The starting design was a 68-residue minibinder that laid two helices and an acidic N-terminal loop against YfiV, an HTH-type transcriptional regulator from Bacillales.

Target sequence: MNDSMWKLYMKVVHGAGTGDPHSWAKLDLTMPQLKILILLRFSSRLSVSTLAEVMNTSLSNMTGILDRLEGHGFVARVPSVSDRRSVFVKLTSQAQDIFDQIDHSGQAKFYAAIGRLTETEQRMVELGLQILAEAFEKPIEANHVQEAPIAR

Starting binder: DDDDDASPEQLEAMKSVISDFDESVEEFESSSSSSSSASYAELQQSVGPFYFFLYYSERLRKALRDVQ

The predicted pose of the binder on its target:
Amino acid sequence: MNDSMWKLYMKVVHGAGTGDPHSWAKLDLTMPQLKILILLRFSSRLSVSTLAEVMNTSLSNMTGILDRLEGHGFVARVPSVSDRRSVFVKLTSQAQDIFDQIDHSGQAKFYAAIGRLTETEQRMVELGLQILAEAFEKPIEANHVQEAPIAR
Amino acid sequence: DDDDDASPEQLEAMKSVISDFDESVEEFESSSSSSSSASYAELQQSVGPFYFFLYYSERLRKALRDVQ
Repeated sequence: MNDSMWKLYMKVVHGAGTGDPHSWAKLDLTMPQLKILILLRFSSRLSVSTLAEVMNTSLSNMTGILDRLEGHGFVARVPSVSDRRSVFVKLTSQAQDIFDQIDHSGQAKFYAAIGRLTETEQRMVELGLQILAEAFEKPIEANHVQEAPIAR
Repeated sequence: DDDDDASPEQLEAMKSVISDFDESVEEFESSSSSSSSASYAELQQSVGPFYFFLYYSERLRKALRDVQ
């Protein structure tokens, strides 16, 4: 019942710990930029051609996305040692430091736990969180307009 | 020298994870646009990219380990 659900909620909050996803949001990264950062996280470097192929986009569009990431200081272009026509992309040390901080955050613990679930389980968790979040967003509008104090 | 790039197995793992990423983004945007709650949609946009990054980074890490 409600008591068991409260205990489960506290277990999840304790397991996930605390983090600051708003610091991440201040970076103002787009989904294509996030995809590139994900791809480069676990590869020492990738060619621009490989990135464009994986993301199913043109080299011209990829170059534009990489220009913006380079402007943020997250990636750097490096020439191939053996083929100077080939351009490779790698994460900067600045980006590596940010990702190391993220790996130690409570959010990383949460998403590592999510990553161990089946797809069906993940959908069930997502739907439950969505329902709960919508309940928090509903205003208290009844016959009497009251502002409940938030002091606890 | 061209071997400094991703192997064929790594390339396929990357494509698979990115395809799943793209499908999840499409589902997220479709669900958010059908919602009548503007504050819920704004919350999703402010923290959603962070969650996508963490989740799909873990998926890719596992997929790349499995092909090595």

The binder's first helix covered target Met31, Ile38, Leu39 and Val54 with nonpolar side chains and formed salt bridges to Lys35 and Glu53. The second presented aromatic rings to target Trp24, Phe99 and Tyr111, while the loop hydrogen-bonded to target Ser47 and Thr50. All structures and binding changes here were computed, not measured.

Each mutant was made from the incumbent, the best binder so far, and its substitutions were carried forward only if predicted binding improved.

## Mutant 1

In p.Leu11Gln + p.Phe52Gln, the outgoing leucine had rested on target Glu53 and the phenylalanine on Met31. Placed in the incumbent, the pair shifted predicted binding unfavorably. The binder moved, its Gln11 meeting target Thr50 and its Gln52 finding no steady partner. Lost nonpolar cover over target Met31 probably contributed.

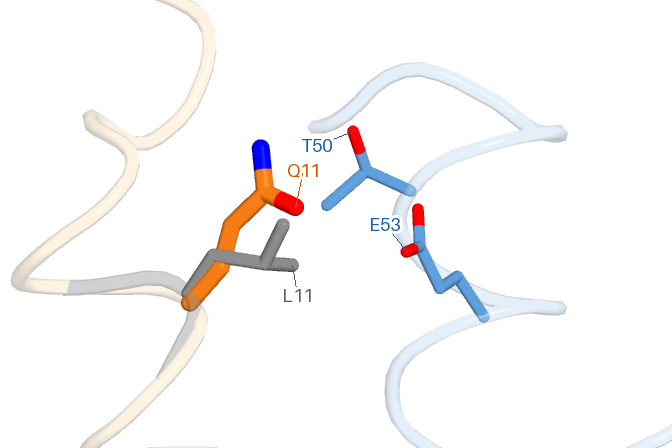
The p.Leu11Gln site near target Thr50 and Glu53, with the old binder overlaid on the new pose (old side chain gray, new orange, target residues blue). Each close-up shows one of several predicted models, with close polar atoms joined by dashes; the discussion ignores those that don't recur across predictions.

## Mutant 2

Next came p.Asp5Asn + p.Phe50Gln + p.Phe52Ser. Binder Asp5 had bonded to target Ser47 and Thr50, Phe50 had touched target Pro21, Trp24, Ile102 and Gln107, and Phe52 target Met31. With these in place, predicted binding was weaker than the incumbent's. The asparagine lost the bond to the Ser47 backbone, the glutamine kept only Trp24, and the serine disengaged. Any of these losses could have mattered.

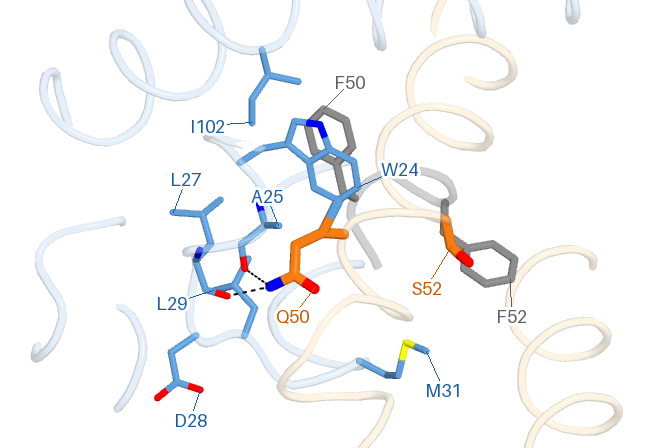
The p.Phe50Gln + p.Phe52Ser sites with target Trp24, Met31 and Ile102.

## Mutant 3

The pair p.Asp22Ala + p.Tyr40Ser replaced an aspartate salt-bridged to target Lys35 and a tyrosine with no steady contact. This mutant was modelled as a compromised binder. The alanine only grazed Lys35, the serine remained unengaged, and the second helix lost packing as the pose shifted. The missing charge pair was a plausible cause.

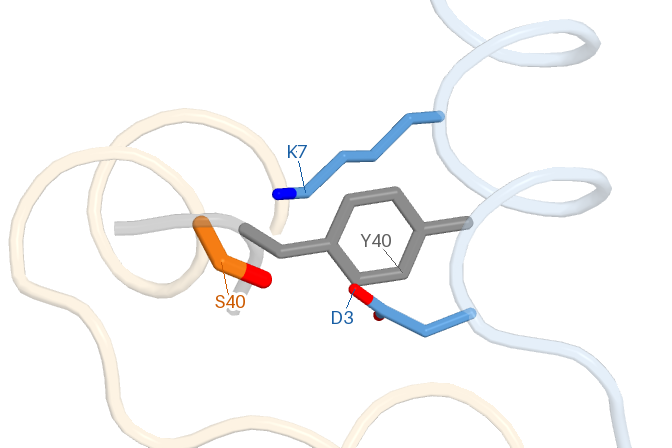
The p.Tyr40Ser site with target Asp3 and Lys7, the old binder overlaid on the new pose.

## Mutant 4

Before p.Tyr51Thr + p.Leu64Phe, the tyrosine had lain against target Tyr111 and the leucine against Phe42. Introducing both moved computed binding in the unfavorable direction. The threonine merely brushed target Val13 and Gly17, and the phenylalanine made no lasting contact. Releasing both target rings likely loosened the second helix.

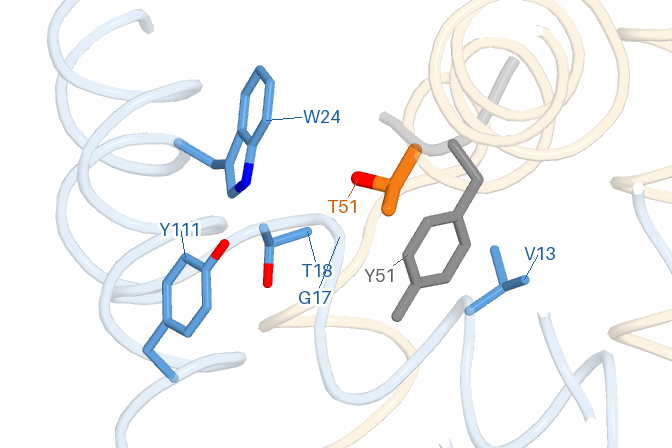
The p.Tyr51Thr site with target Val13, Gly17 and Tyr111.

## Mutant 5

In p.Asp2Pro + p.Gln45Lys + p.Phe50Gly, only the phenylalanine had held steady contacts, with target Pro21, Trp24, Ile102 and Gln107. With the trio installed, predicted binding was stronger, and this mutant became the incumbent.

The new residues hardly touched the target, but binder Phe21 gained target Leu34 and binder Tyr56 gained target Ile38. Removing a bulky ring may have let the helices settle better, although the glycine's effect was not isolated.

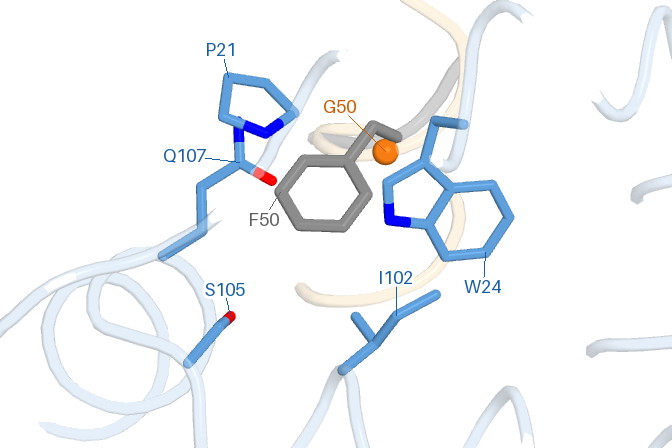
The p.Phe50Gly site with target Pro21, Trp24, Ile102 and Gln107.

## Mutant 6

The substitutions p.Asp3Leu + p.Arg61Thr removed an aspartate that, in the new incumbent, hydrogen-bonded to target Ser80, Val81 and Ser82, and an arginine lying on Phe42. The mutant behaved as a severely compromised binder in the prediction. The leucine disengaged and the threonine scarcely reached Phe42. A leucine side chain cannot accept hydrogen bonds, so the loop probably lost an anchor.

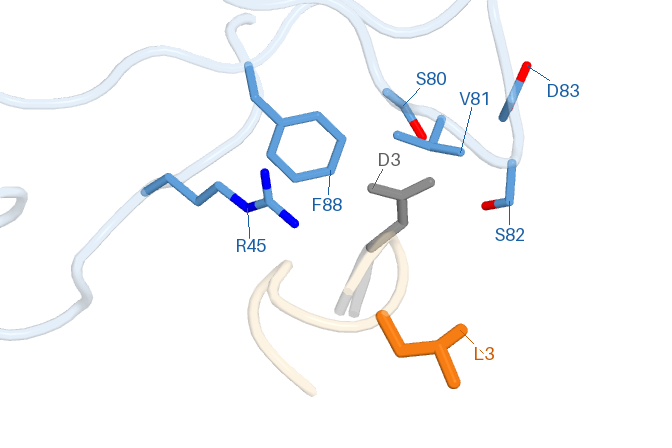
The p.Asp3Leu site with target Ser80, Val81, Ser82 and Phe88.

## Mutant 7

For p.Phe53Arg + p.Leu54Phe, the original phenylalanine had sat among target Trp24, Leu34, Leu37, Ile38, Arg41 and Phe99, and the leucine on Ala108. In the incumbent, the pair shifted predicted binding sharply for the worse. The arginine touched target Leu34, Ile38 and Ile102, while the new ring met Val13. A positive charge probably suited this greasy pocket poorly, especially beside target Arg41.

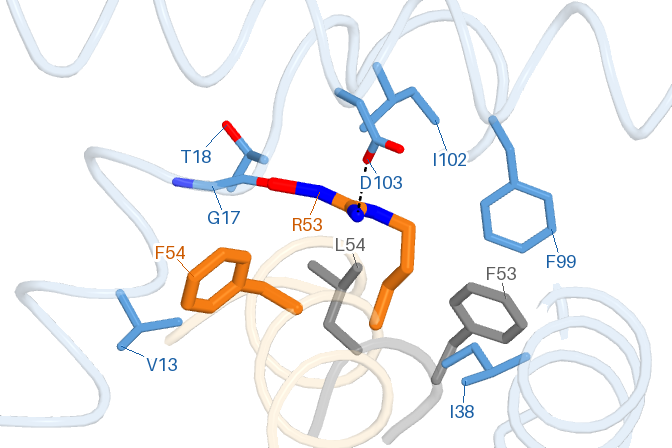
The p.Phe53Arg + p.Leu54Phe sites with target Val13, Ile38, Phe99 and Ile102.

## Mutant 8

Next was p.Phe21Ile + p.Gly50Leu + p.Tyr51Leu. The phenylalanine had spanned target Met31, Leu34, Lys35 and Ile38, the glycine had skimmed Trp24, and the tyrosine had met Tyr111. With these changes, modelled binding fell below the incumbent's. Binder Ile21 retained only target Lys35, Leu50 had no stable partner, and Leu51 moved to target Trp24. The isoleucine seemingly lacked the ring's reach.

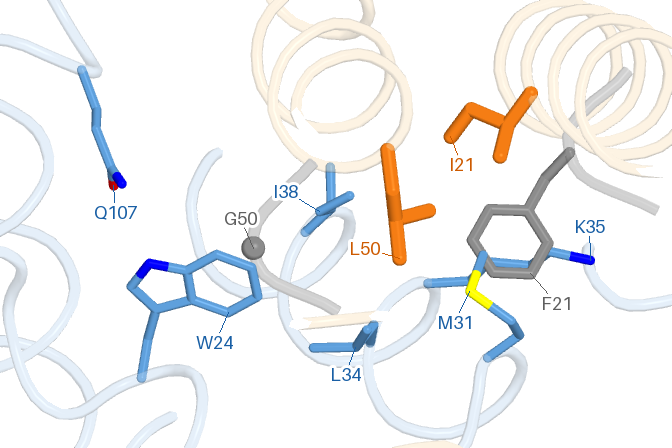
The p.Phe21Ile + p.Gly50Leu sites with target Trp24, Met31, Lys35 and Ile38.

## Mutant 9

The residues replaced in p.Tyr51Glu + p.Leu54Val + p.Arg61Gln had contacted target Tyr111, Ala108 and Phe42, respectively. This mutant was predicted to be a poorer binder. The glutamate went unpartnered, the valine moved to target Trp24 and Ile102, and the glutamine made only glancing contacts. Lost packing against Tyr111 and Phe42 may have outweighed the valine's gains.

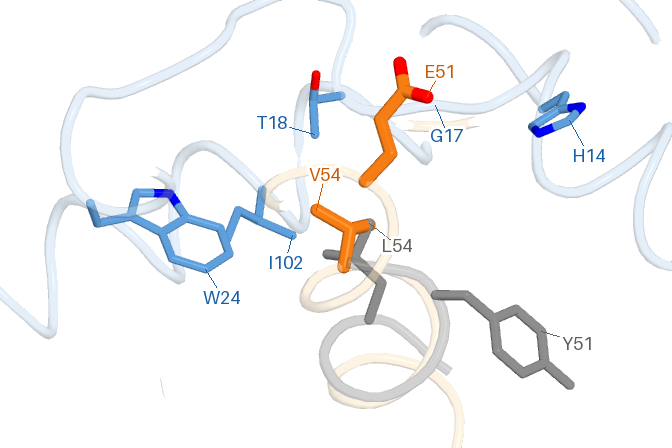
The p.Tyr51Glu + p.Leu54Val sites with target His14, Trp24 and Ile102, the old binder overlaid on the new pose.

## Mutant 10

In p.Ala6Ser + p.Asp22Ile + p.Leu60Val, the alanine had brushed target Leu46 and Thr50, the aspartate had paired with Lys35, and the leucine had covered Leu39. Together the substitutions shifted computed binding very unfavorably. The binder could not be placed reliably, so no new contacts were available to explain the result.

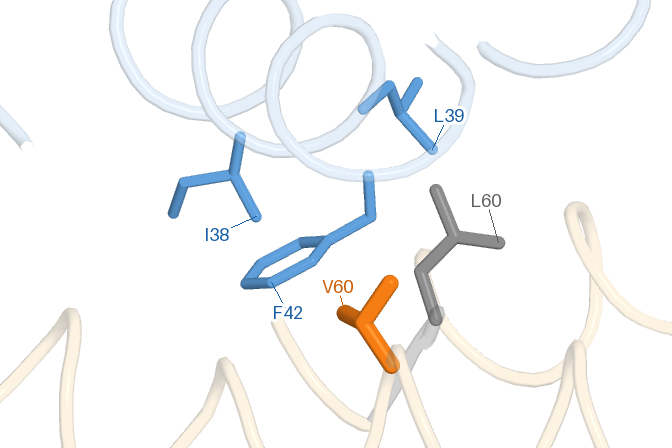
The p.Leu60Val site with target Ile38, Leu39 and Phe42.

## Mutant 11

The set p.Tyr51Phe + p.Leu60Arg + p.Leu64Lys altered residues touching target Tyr111, Leu39 and, faintly, Ser43. With it in place, predicted binding was far weaker than the incumbent's. The binder adopted a different pose in which none of the new residues held a contact. Adding charges to a nonpolar helix face was the likeliest problem.

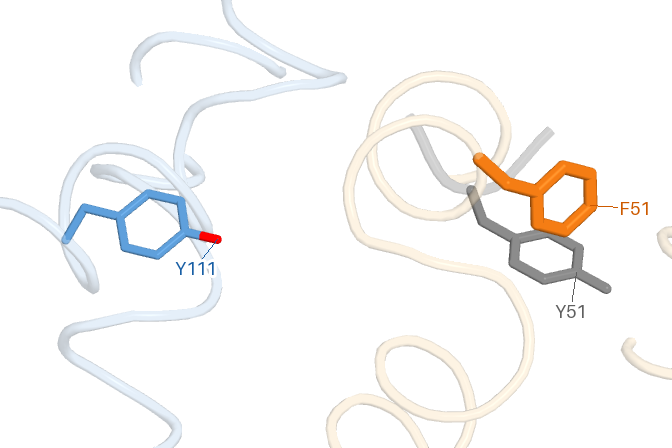
The p.Tyr51Phe site with target Tyr111.

## Mutant 12

Before p.Asp4Glu + p.Leu64Lys, the aspartate had lightly touched target Arg45 and Phe88, and the leucine Ser43. The mutant was modelled as a greatly impaired binder. The glutamate grazed Phe88, the lysine bonded to the backbone of target Phe42, and binder Phe21 slipped off target Ile38. These modest changes did not explain so large a decline.

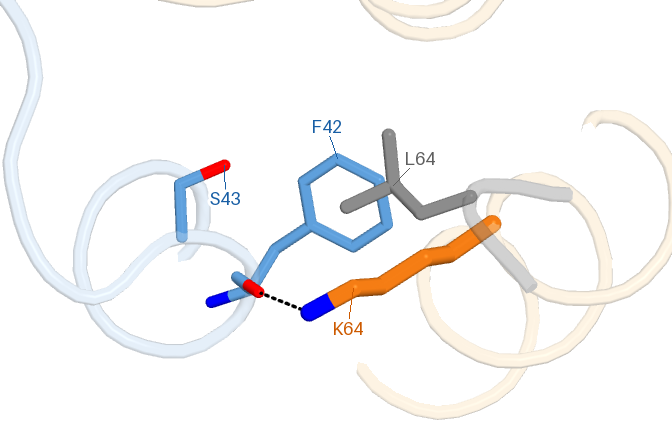
The p.Leu64Lys site with target Phe42 and Ser43.

## Mutant 13

In p.Asp3Glu + p.Ala6Phe + p.Leu60Phe, the aspartate had bonded to target Ser80 through Ser82, the alanine had skimmed Leu46 and Thr50, and the leucine had met Leu39. Added to the incumbent, these changes worsened predicted binding greatly. The new rings found target Leu46 and the patch around Leu39, but the glutamate lost the hydrogen bonds. That network may have needed aspartate's shorter length as well as its charge.

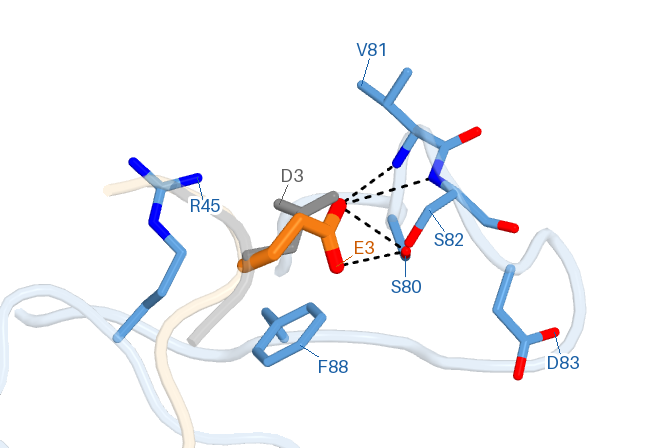
The p.Asp3Glu site with target Ser80, Val81, Ser82 and Phe88.

## Mutant 14

Then came p.Asp5Ser + p.Ile18Tyr + p.Pro49Tyr. The aspartate had bonded to target Ser47 and Thr50, the isoleucine had nestled among Lys35, Leu39 and Val54, and the proline had touched Trp24. With all three replaced, computed binding was much weaker. Both tyrosines added packing and bonds to the target backbone, but the serine lost the loop's bonds and the pose shifted. Those disruptions apparently outweighed the gains.

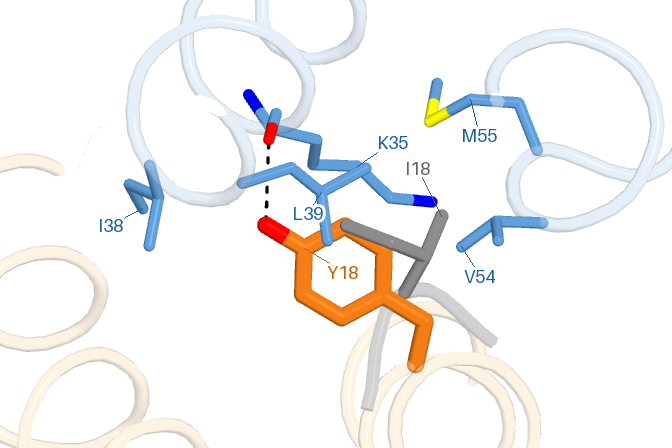
The p.Ile18Tyr site with target Lys35, Leu39, Val54 and Met55, the old binder overlaid on the new pose.

## Mutant 15

The pair p.Lys15Arg + p.Ser57Met replaced a lysine lying along target Glu53 and Val54 and a serine against Arg41 and Phe42. The prediction was for a badly compromised binder. The arginine preserved a salt bridge to Glu53 but lost the packing, while the methionine reached target Ile38, Phe42 and Phe99. It may have crowded binder Phe53, which lost target Leu37 and Arg41.

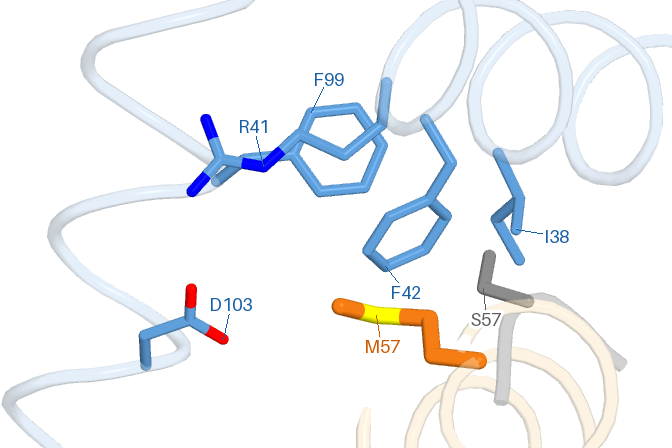
The p.Ser57Met site with target Ile38, Arg41, Phe42 and Phe99.

## Mutant 16

In p.Pro49His + p.Phe53Tyr, the proline had touched only target Trp24, and the phenylalanine had filled the pocket lined by Trp24, Ile38 and Phe99. Placed in the incumbent, the pair shifted predicted binding favorably and was carried forward.

The histidine contacted target Trp24, Leu29, Met31 and Leu34 and bonded to the Leu29 backbone. The tyrosine stayed in the pocket and hydrogen-bonded to target Arg41 and Asp103. Its hydroxyl probably satisfied the polar rim while its ring preserved burial, though either substitution could have driven the gain.

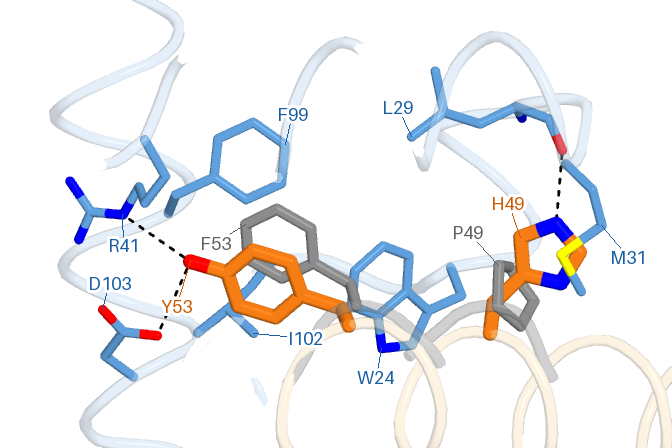
The p.Pro49His + p.Phe53Tyr sites with target Trp24, Leu29, Arg41 and Asp103.

## Mutant 17

The substitutions p.Tyr53Pro + p.Leu54Asn replaced that pocket tyrosine and a leucine now touching target Ile102, Gln107, Ala108 and Tyr111. With both in place, modelled binding was weaker than the incumbent's. The proline kept only target Trp24 and Leu34, and the asparagine only Ala108. Vacating the pocket was likely costly, and proline may also have distorted the helix.

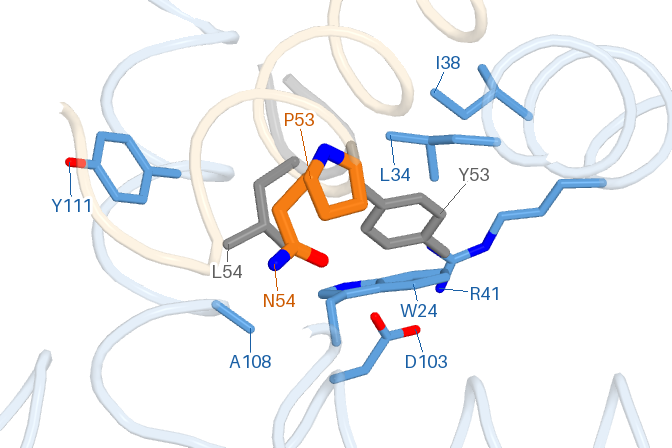
The p.Tyr53Pro + p.Leu54Asn sites with target Trp24, Leu34, Asp103 and Ala108.

## Mutant 18

In p.Pro2Leu + p.Met14Phe + p.Tyr56Val, the methionine had sat among target Leu39, Leu46 and Val54, while the proline had grazed Arg45 and the tyrosine Ile38. This mutant was computed to be a much poorer binder. The phenylalanine kept the methionine's partners, the valine settled on Ile38, and the leucine was unengaged. Binder Ile18, Phe21 and Tyr53 all lost packing, suggesting that the rigid ring propped the interface open.

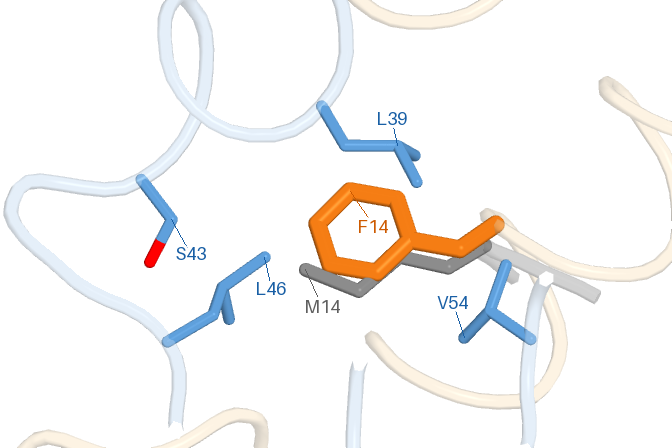
The p.Met14Phe site with target Leu39, Leu46 and Val54.

## Mutant 19

Before p.His49Val + p.Leu60Tyr, the histidine had bonded to target Leu29 and touched Trp24, Met31 and Leu34, while the leucine had covered Ile38 and Leu39. In the incumbent, the pair moved predicted binding steeply downward. The valine retained only Trp24, whereas the tyrosine added bonds to target Leu39 and Ser43. Those bonds seemingly could not offset losing the histidine's contacts and some packing by binder Tyr51 and Leu54.

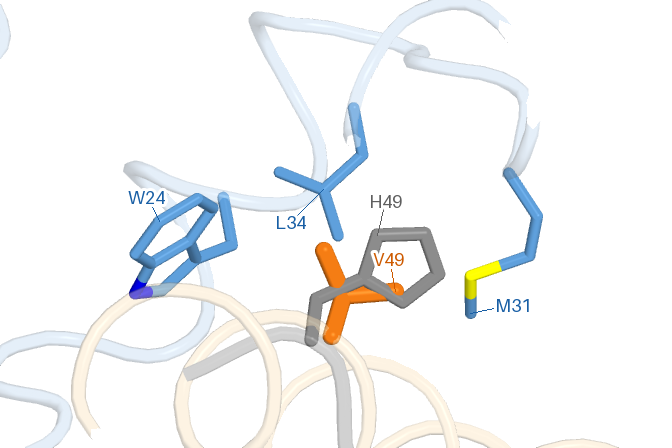
The p.His49Val site with target Trp24, Met31 and Leu34, the old binder overlaid on the new pose.

## What the predictions favored

The best design was mutant 16, which carried p.Asp2Pro + p.Gln45Lys + p.Pro49His + p.Phe50Gly + p.Phe53Tyr. It was predicted to bind better than the start, through a confidently modelled interface that included a salt bridge from binder Lys45 to target Asp28.

Final binder: DPDDDASPEQLEAMKSVISDFDESVEEFESSSSSSSSASYAELQKSVGHGYFYLYYSERLRKALRDVQ

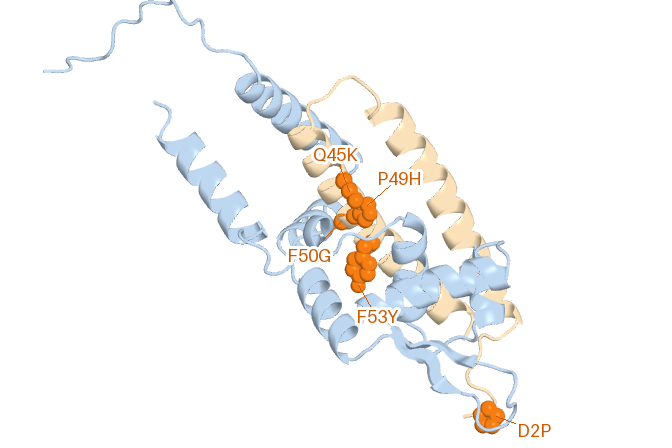
The final complex, with the target pale blue, the binder pale orange and side chains differing from the start as orange spheres.

Because every mutant combined substitutions, preferences at single positions remained inferences. At the core, the predictions favored rings: binder Phe21 across target Met31, Leu34 and Ile38, binder Tyr53 in the pocket rimmed by target Arg41 and Asp103, and binder His49 reaching the target Leu29 backbone. Around these they favored aliphatic side chains at binder Met14, Ile18, Leu54 and Leu60, small residues at positions 50 and 57, and binder Tyr51 and Arg61 against target Tyr111 and Phe42.

At the edges, the favored polar anchors were binder Lys15 and Asp22 opposite target Glu53 and Lys35, along with aspartates at loop positions 3 and 5, although the position 3 bonds were seen in an earlier incumbent. The predictions disfavored positive charge at binder positions 53, 60 and 64, aromatic bulk at 14, 18 and 60, and extra packing gained at the expense of those polar anchors.